Scientist: The target is a nucleoside 2-deoxyribosyltransferase from Planctomycetota, possibly just one domain of it: MKIFLAGIMQGSHFGTLVHDQQYRQSLRTILEAHWPQAEVYDPFAGHANSISYSRNRAREVFLEHVDMCRRADLVIAFIPEASLGTAIEIWEAWQHGRTVVTISPMVHNWVVLLASAKVYRDQEEFQAALHSGQIDSLVKKSKTAKTD

The starting design is a 69-residue minibinder: SLFNASPEAREFLRQAFREVLDQSKPEKVPAQVADLEEFQELGGGIDLRPFLEHKRPEVREAIRAALAS

This is the structural model for those sequences.
């Protein structure tokens, strides 16, 4: 199972700001406990120095992440505020029949609602939904809809 | 194209950009517009002209500069 963590590198699609390390570690810990064999991709882990990237390098990395979103089994988007790069990532995942779940306080935002199978207000709500099997059901439903 | 160019995709992304511009601190607006210009170079296809009537003057100014270049 391949999981892509979208919105971890907040700001422009060329990677100018990153989210708190404790948030990312907490989320990874929850996911690995629930799916011990999942491949969790955190964009920051491979790109810790992305703020120093050339414009062309940042562009290449963004396009790689978009392609990963198109191929993931699950995209978990963290959207504390509007982000063009994250919007592109979740749109491309959704258009390719991938499951998108979003953690965002913007629970009535139509951009978020349109591309997300479910929106969770915070990580606590996400964790409860994960442990109840709600997210497992969403992933299973997407897989039956996107046969090769 | 590198991205889905359907009318639905362009409308979705234009609305996402509008929300970015609505929420951005005034000093960050030029950087957000520069990011959108880079997305256009990648084939994004978002029409910026509607943003000339954006409620925020710093947005209108940044969009005018982008369209003039």
């Amino acid at each position: 199972m391949k999981i892509f963590l979208a919105g971890i590198m907040q700001g422009s699609h060329f990677g100018t700001l990153v989210h708190d390390q404790q948030y990312r570690q907490s989320l990874r810990t929850i996911l690995e406990a629930h799916w011990p064999q999942a491949e969790v991709y955190d964009p920051f882990a491979g790109h810790a120095n992305s703020i120093s990237y050339s414009r062309n390098r940042a562009r290449e990395v963004f396009l790689e992440h978009v392609d990963m979103c198109r191929r993931a089994d699950l995209v978990i988007a963290f959207i504390p505020e509007a982000s063009l790069g994250t919007a592109i990532e979740i749109w491309e995942a959704w258009q390719h029949g991938r499951t998108v779940v979003t953690i965002s306080p913007m629970v009535h935002n139509w951009v978020v609602l349109l591309a997300s199978a479910k929106v969770y207000r915070d990580q606590e709500e996400f964790q409860a939904a994960l442990h109840s099997g709600q997210i497992d059901s969403l992933v299973k439903k997407s897989k039956t809809a996107k046969t090769d | 194209s590198l991205f889905n160019a359907s009318p639905e995709a362009r409308e979705f992304l234009r609305q996402a950009f509008r929300e970015v511009l609505d929420q951005s601190k005034p000093e960050k607006v030029p950087a957000q517009v520069a990011d959108l210009e880079e997305f256009q170079e990648l084939g994004g296809g978002i029409d910026l002209r509607p943003f000339l009537e954006h409620k925020r003057p710093e947005v209108r100014e940044a969009i005018r500069a982008a369209l003039a270049s």

How does it sit on the target?

Colleague: The structures and effects here all come from computation, with no binding measured. The binder's N-terminal loop puts F3 against the target's F62, L63, V66, I88 and E92. Its first helix follows a largely hydrophobic surface, with F12 among the target's A87, W91, W110, V111, L114 and A115. Its second helix offers E38 and E41 to a basic patch formed by the target's R55 and R59.

Scientist: What happens with L2F and E41W together?

Colleague: That variant is predicted to bind far worse than the start. Binder L2 lies against target L63, its backbone hydrogen-bonded to R70, and binder E41 forms a salt bridge with R59. With both aromatics in place, no reliable pose emerges. Added bulk or lost charge could be responsible, and the two mutations can't be separated.

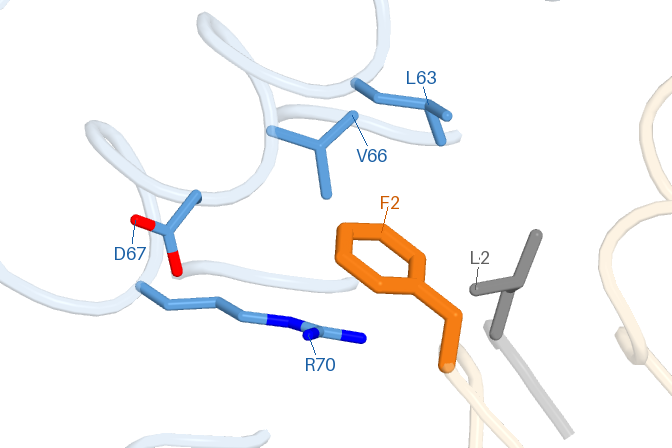
L2F beside target L63, V66, D67 and R70, with the old side chain gray, the new one orange and target residues blue. These views use one predicted model apiece and draw its polar contacts as dashes; the text counts only contacts that most of the models share.

Scientist: And Q15Y with Q23W, in the first helix?

Colleague: The calculation strongly disfavors the pair. Originally, binder Q15 rests on target W110, while binder Q23 touches A82 and hydrogen-bonds to its backbone. The variant can't be placed with confidence. Perhaps the rings don't fit, or the glutamine's hydrogen bond is missed.

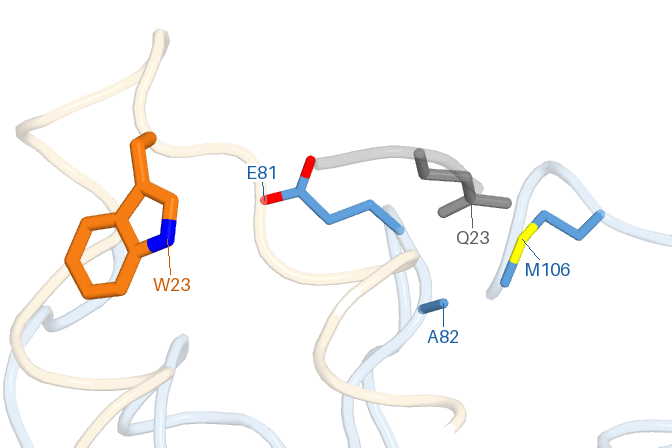
Q23W near target E81, A82 and M106, with the variant laid onto the earlier design's pose.

Scientist: What does F3S do on its own?

Colleague: It comes out far behind in the prediction. The phenylalanine bridges the target's F62, L63 and V66 on one side and I88 and E92 on the other, whereas the serine variant has no dependable pose. A small polar side chain probably leaves that mostly greasy hollow unfilled.

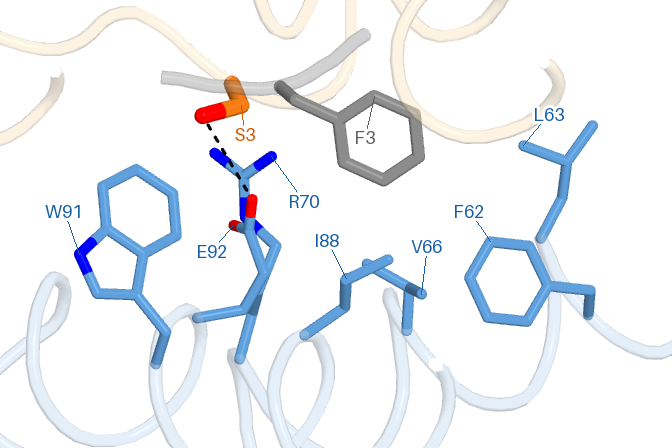
F3S among target F62, L63, V66, I88 and E92.

Scientist: How about E19I and Q23L?

Colleague: By the score, that is markedly inferior. Binder E19 hydrogen-bonds to target N109 and leans on V111; isoleucine just rests against N109 and W110. Leucine at 23 loses the bond to target A82 and finds no lasting partner. Farther off, binder F3 leaves V66, and N4 loses its hydrogen bonds to target E92 and Q95. This edge seems to suit polar groups, though neither mutation is isolated.

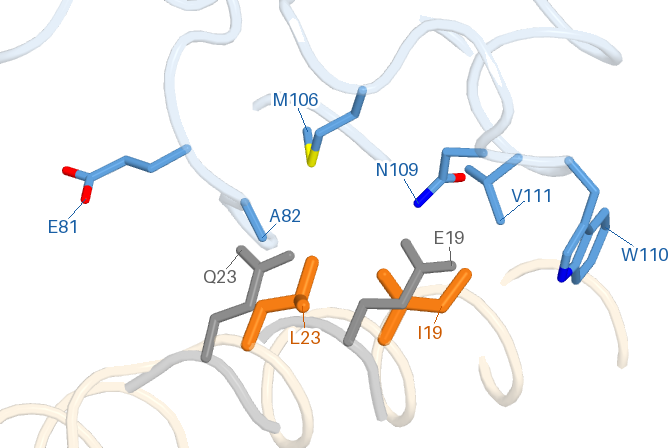
E19I and Q23L near target A82, N109, W110 and V111.

Scientist: In the second helix, what about E38Q?

Colleague: It is predicted to be deleterious. The binder's glutamate forms salt bridges with target R55 and R59, but glutamine only grazes R55. Binder L42 picks up target F62, and N4 again loses its hydrogen bonds. Since the side chain keeps nearly the same shape, the missing negative charge is the likely cause.

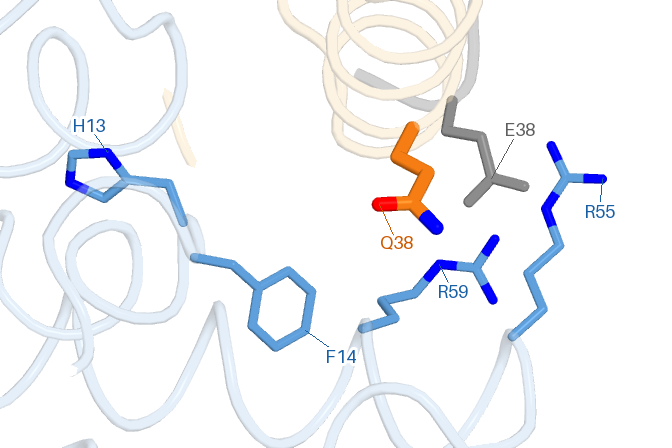
E38Q with target H13, F14, R55 and R59.

Scientist: Back at position 3, how does F3L fare?

Colleague: It is predicted to be about neutral, so the starting design remains the current lead. Of the phenylalanine's target partners, leucine keeps only E92. Binder L2 also slips off L63, and N4's hydrogen bonds go. The contacts don't explain why this costs so little, but the contrast with serine suggests that hydrophobic bulk matters more than the ring itself.

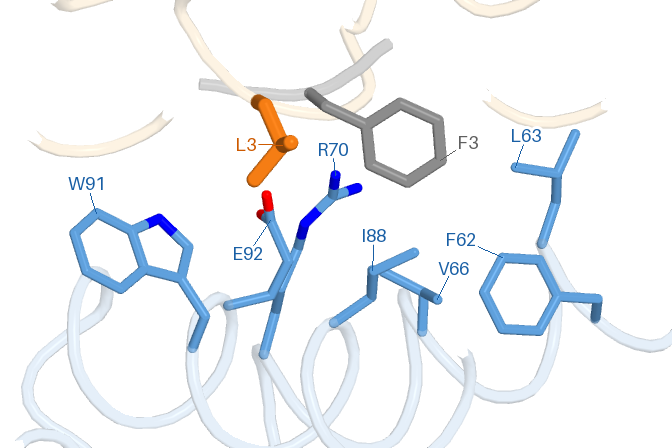
F3L alongside target F62, L63, V66, I88 and E92.

Scientist: What is the effect of L13F?

Colleague: This variant is predicted to bind better and becomes the current lead. The binder's leucine touches target I88; phenylalanine keeps that contact and reaches W91 too. The broader ring plausibly covers more of the hydrophobic surface. N4's hydrogen bonds disappear here as well, so they look dispensable and are a poor explanation for the earlier setbacks.

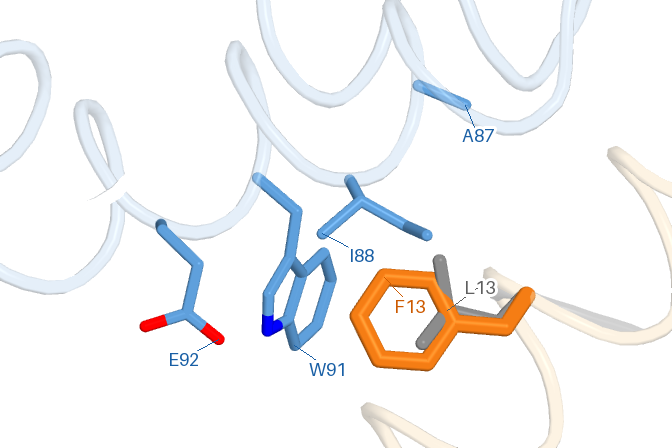
L13F next to target A87, I88, W91 and E92.

Scientist: With F13 in place, what does V20W do?

Colleague: It falls well behind the current lead in the prediction. Binder V20 sits against the target's A82, S83 and L84, and with tryptophan there, the complex has no convincing arrangement. The much larger side chain may be hard to accommodate in this particular sequence.

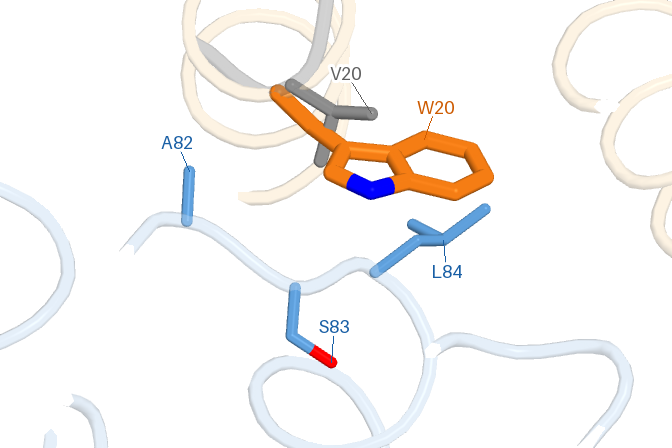
V20W by target A82, S83 and L84, with the variant laid onto the earlier design's pose.

Scientist: And A9S together with R56H?

Colleague: The calculation favors them, and both are carried forward. Binder A9 lies against target W91; serine stays there and adds a hydrogen bond to it. Binder position 56, in a loop, has no consistent target contact as arginine or histidine. Binder F3 also regains target F62, and N4 its backbone bond to E92. A small hydroxyl beside the indole is an appealing explanation, but H56 could contribute indirectly.

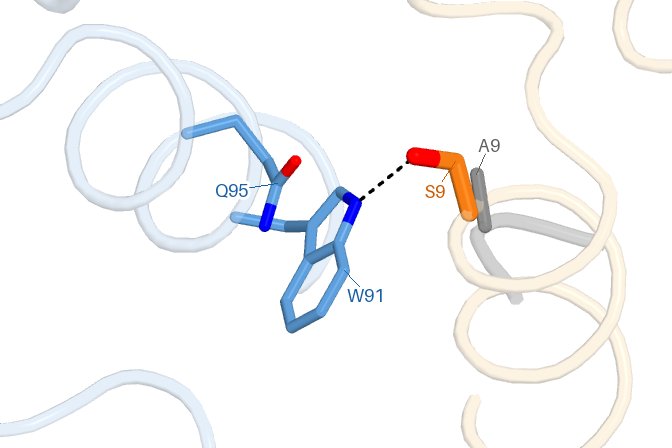
A9S with target W91 and Q95.

Scientist: On that background, what about V20W paired with Q40N?

Colleague: The combination is superior by the score and takes over as the current lead. Where valine meets target A82, S83 and L84, tryptophan meets G15, S83 and L84, extending to another loop. Binder position 40 stays clear of the target before and after. The gain comes despite losing F3's contact with F62, N4's backbone bond and E41's salt bridge.

Scientist: How does that square with the earlier V20W?

Colleague: The tryptophan now has S9, H56 and N40 for company, and the contacts don't reveal which matters. Its effect appears to depend on the surrounding sequence, so it can't take the credit alone.

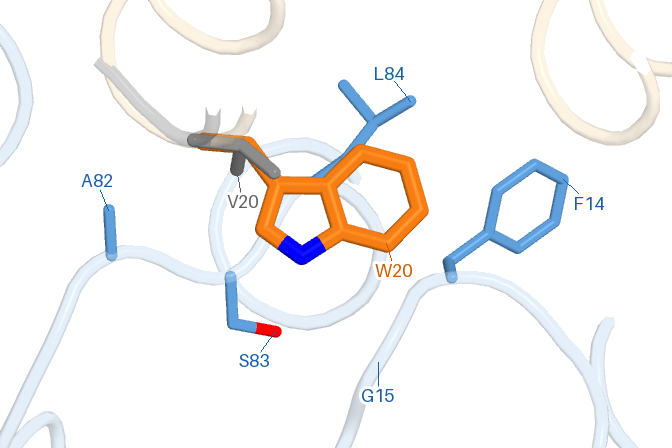
V20W among target F14, G15, A82, S83 and L84.

Scientist: What happens when E38Q is combined with L42I?

Colleague: Predicted binding is much worse. In the current lead, binder E38 pairs with target R55 and R59 and hydrogen-bonds to H13; glutamine merely rests on R55. Isoleucine at 42 touches target R59, F62 and L63, where leucine touches only L63, yet that doesn't compensate. This fits the earlier cost of neutralizing E38, although L42I may add its own.

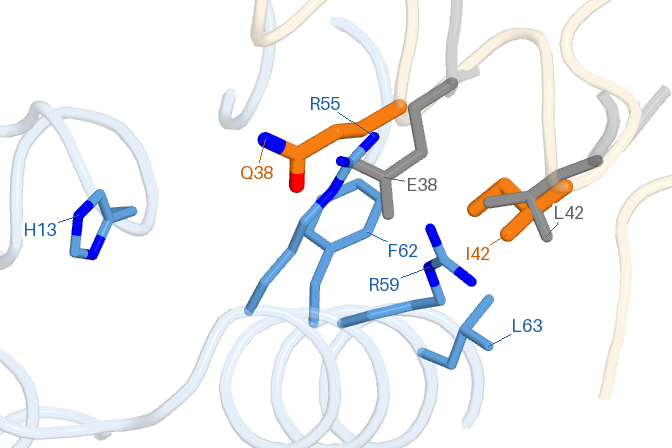
E38Q and L42I with target H13, R55, R59, F62 and L63.

Scientist: And the neighboring position, with E37I?

Colleague: It is heavily disfavored by the calculation. Neither side chain makes a persistent target contact, and the only loss is binder Q15's contact with target V111, which hardly explains the drop. A beta-branched hydrophobe in place of glutamate might unsettle the second helix, but that is conjecture.

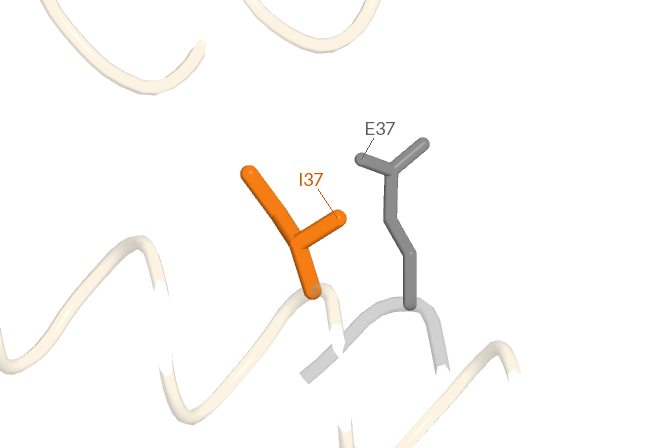
E37I, with no target residue close enough to be drawn.

Scientist: What do F12R and W20A do together?

Colleague: They are predicted to be severely deleterious. Binder F12 fills the target pocket lined by W91, W110, V111 and L114, while W20 covers G15, S83 and L84. The variant has no trustworthy pose. Putting a charge in a hydrophobic pocket and removing a large ring could each be enough.

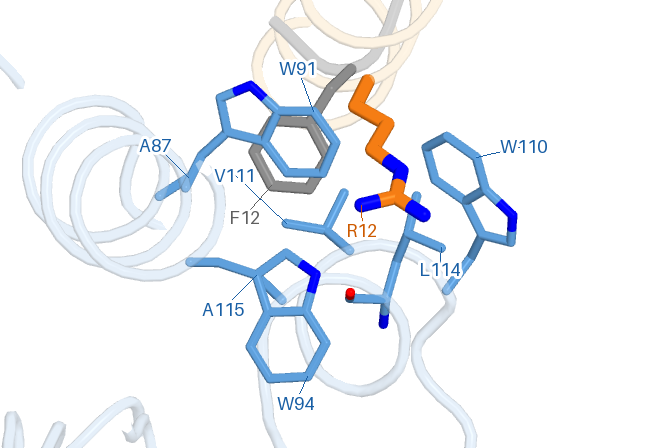
F12R amid target W91, W110, V111 and L114, with the variant laid onto the earlier design's pose.

Scientist: How does F3H with E19M compare?

Colleague: It scores as greatly inferior. Histidine gives up the phenylalanine's contacts with target L63, V66, I88 and E92 and touches R70 instead. Methionine lies against target N109 and V111 without the glutamate's hydrogen bond. Binder E41 recovers its salt bridge, but Q15, W20 and Q23 each lose some packing. A polar ring in the hollow and a nonpolar chain at the edge are both plausible culprits.

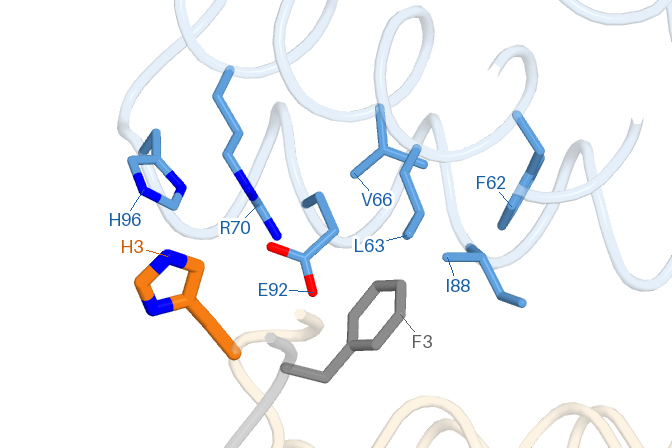
F3H near target L63, V66, R70, I88 and E92.

Scientist: What about E19D alone?

Colleague: It comes out ahead in the prediction and becomes the current lead. Aspartate keeps the hydrogen bond to target N109 while giving up glutamate's contact with V111. The shorter, less flexible side chain may make that bond at a lower entropic cost. Both variants with a hydrophobe here fare badly, which is consistent, though each carries another mutation.

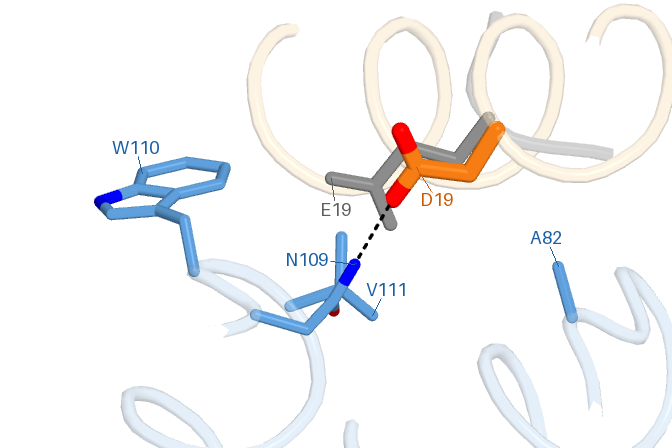
E19D beside target N109, W110 and V111.

Scientist: And E11P with F12I?

Colleague: That pair is predicted to bind far worse, and no clear pose is found. Binder E11 only brushes target W110, but proline can disrupt a helix because its backbone can't donate a hydrogen bond. Isoleucine may also underfill the target pocket that F12 occupies. Their shares can't be told apart.

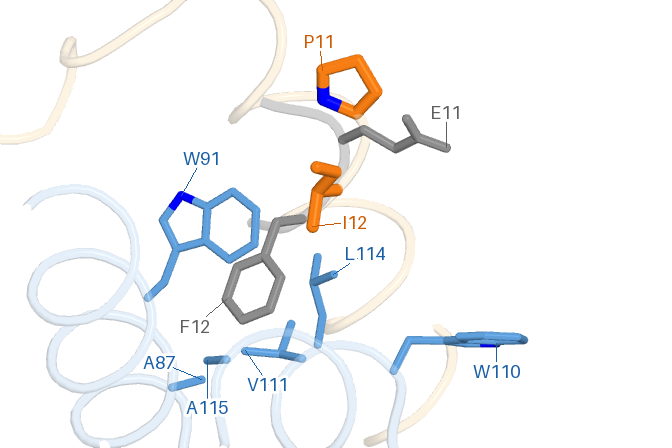
F12I and E11P near target A87, W91, W110, V111, L114 and A115.

Scientist: Which design is best overall?

Colleague: The one carrying A9S, L13F, E19D, V20W, Q40N and R56H, which has a confidently modelled interface and is predicted to bind far better than the start: SLFNASPESREFFRQAFRDWLDQSKPEKVPAQVADLEEFNELGGGIDLRPFLEHKHPEVREAIRAALAS

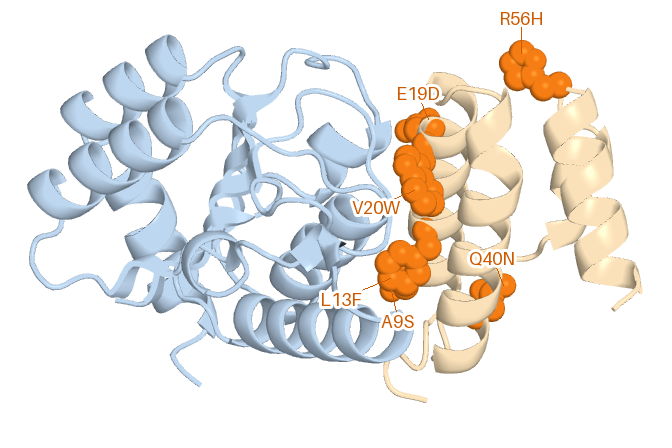
The whole final complex, with the target pale blue, the binder pale orange and side chains that differ from the start as orange spheres.

Scientist: So what does this target want from a binder?

Colleague: The predictions favor a hydrophobic core with polar partners at its edges. In the binder, that means phenylalanine at 13 against target I88 and W91, and phenylalanine or leucine at 3. F12 fills the pocket by target W91 and W110 and looks worth keeping, though it is only ever replaced alongside another mutation. Binder F17, F39 and L42 extend the packing over target L84, I88 and L63. Tryptophan at 20 can reach the target's F14 and G15, but is favored in only one of the two settings where it is introduced.

At the edges, the predictions favor an acid at 38 facing target R55 and R59, and aspartate at 19 for N109. The best design also has serine at 9 by target W91 and keeps Q23 on the A82 backbone. They argue against serine at 3, neutralizing E38, and isoleucine at 37, even though it sits off the interface. With less certainty, since these come from paired mutations, they also discourage hydrophobes at 19 and 23, a charge at 12, and proline within the first helix.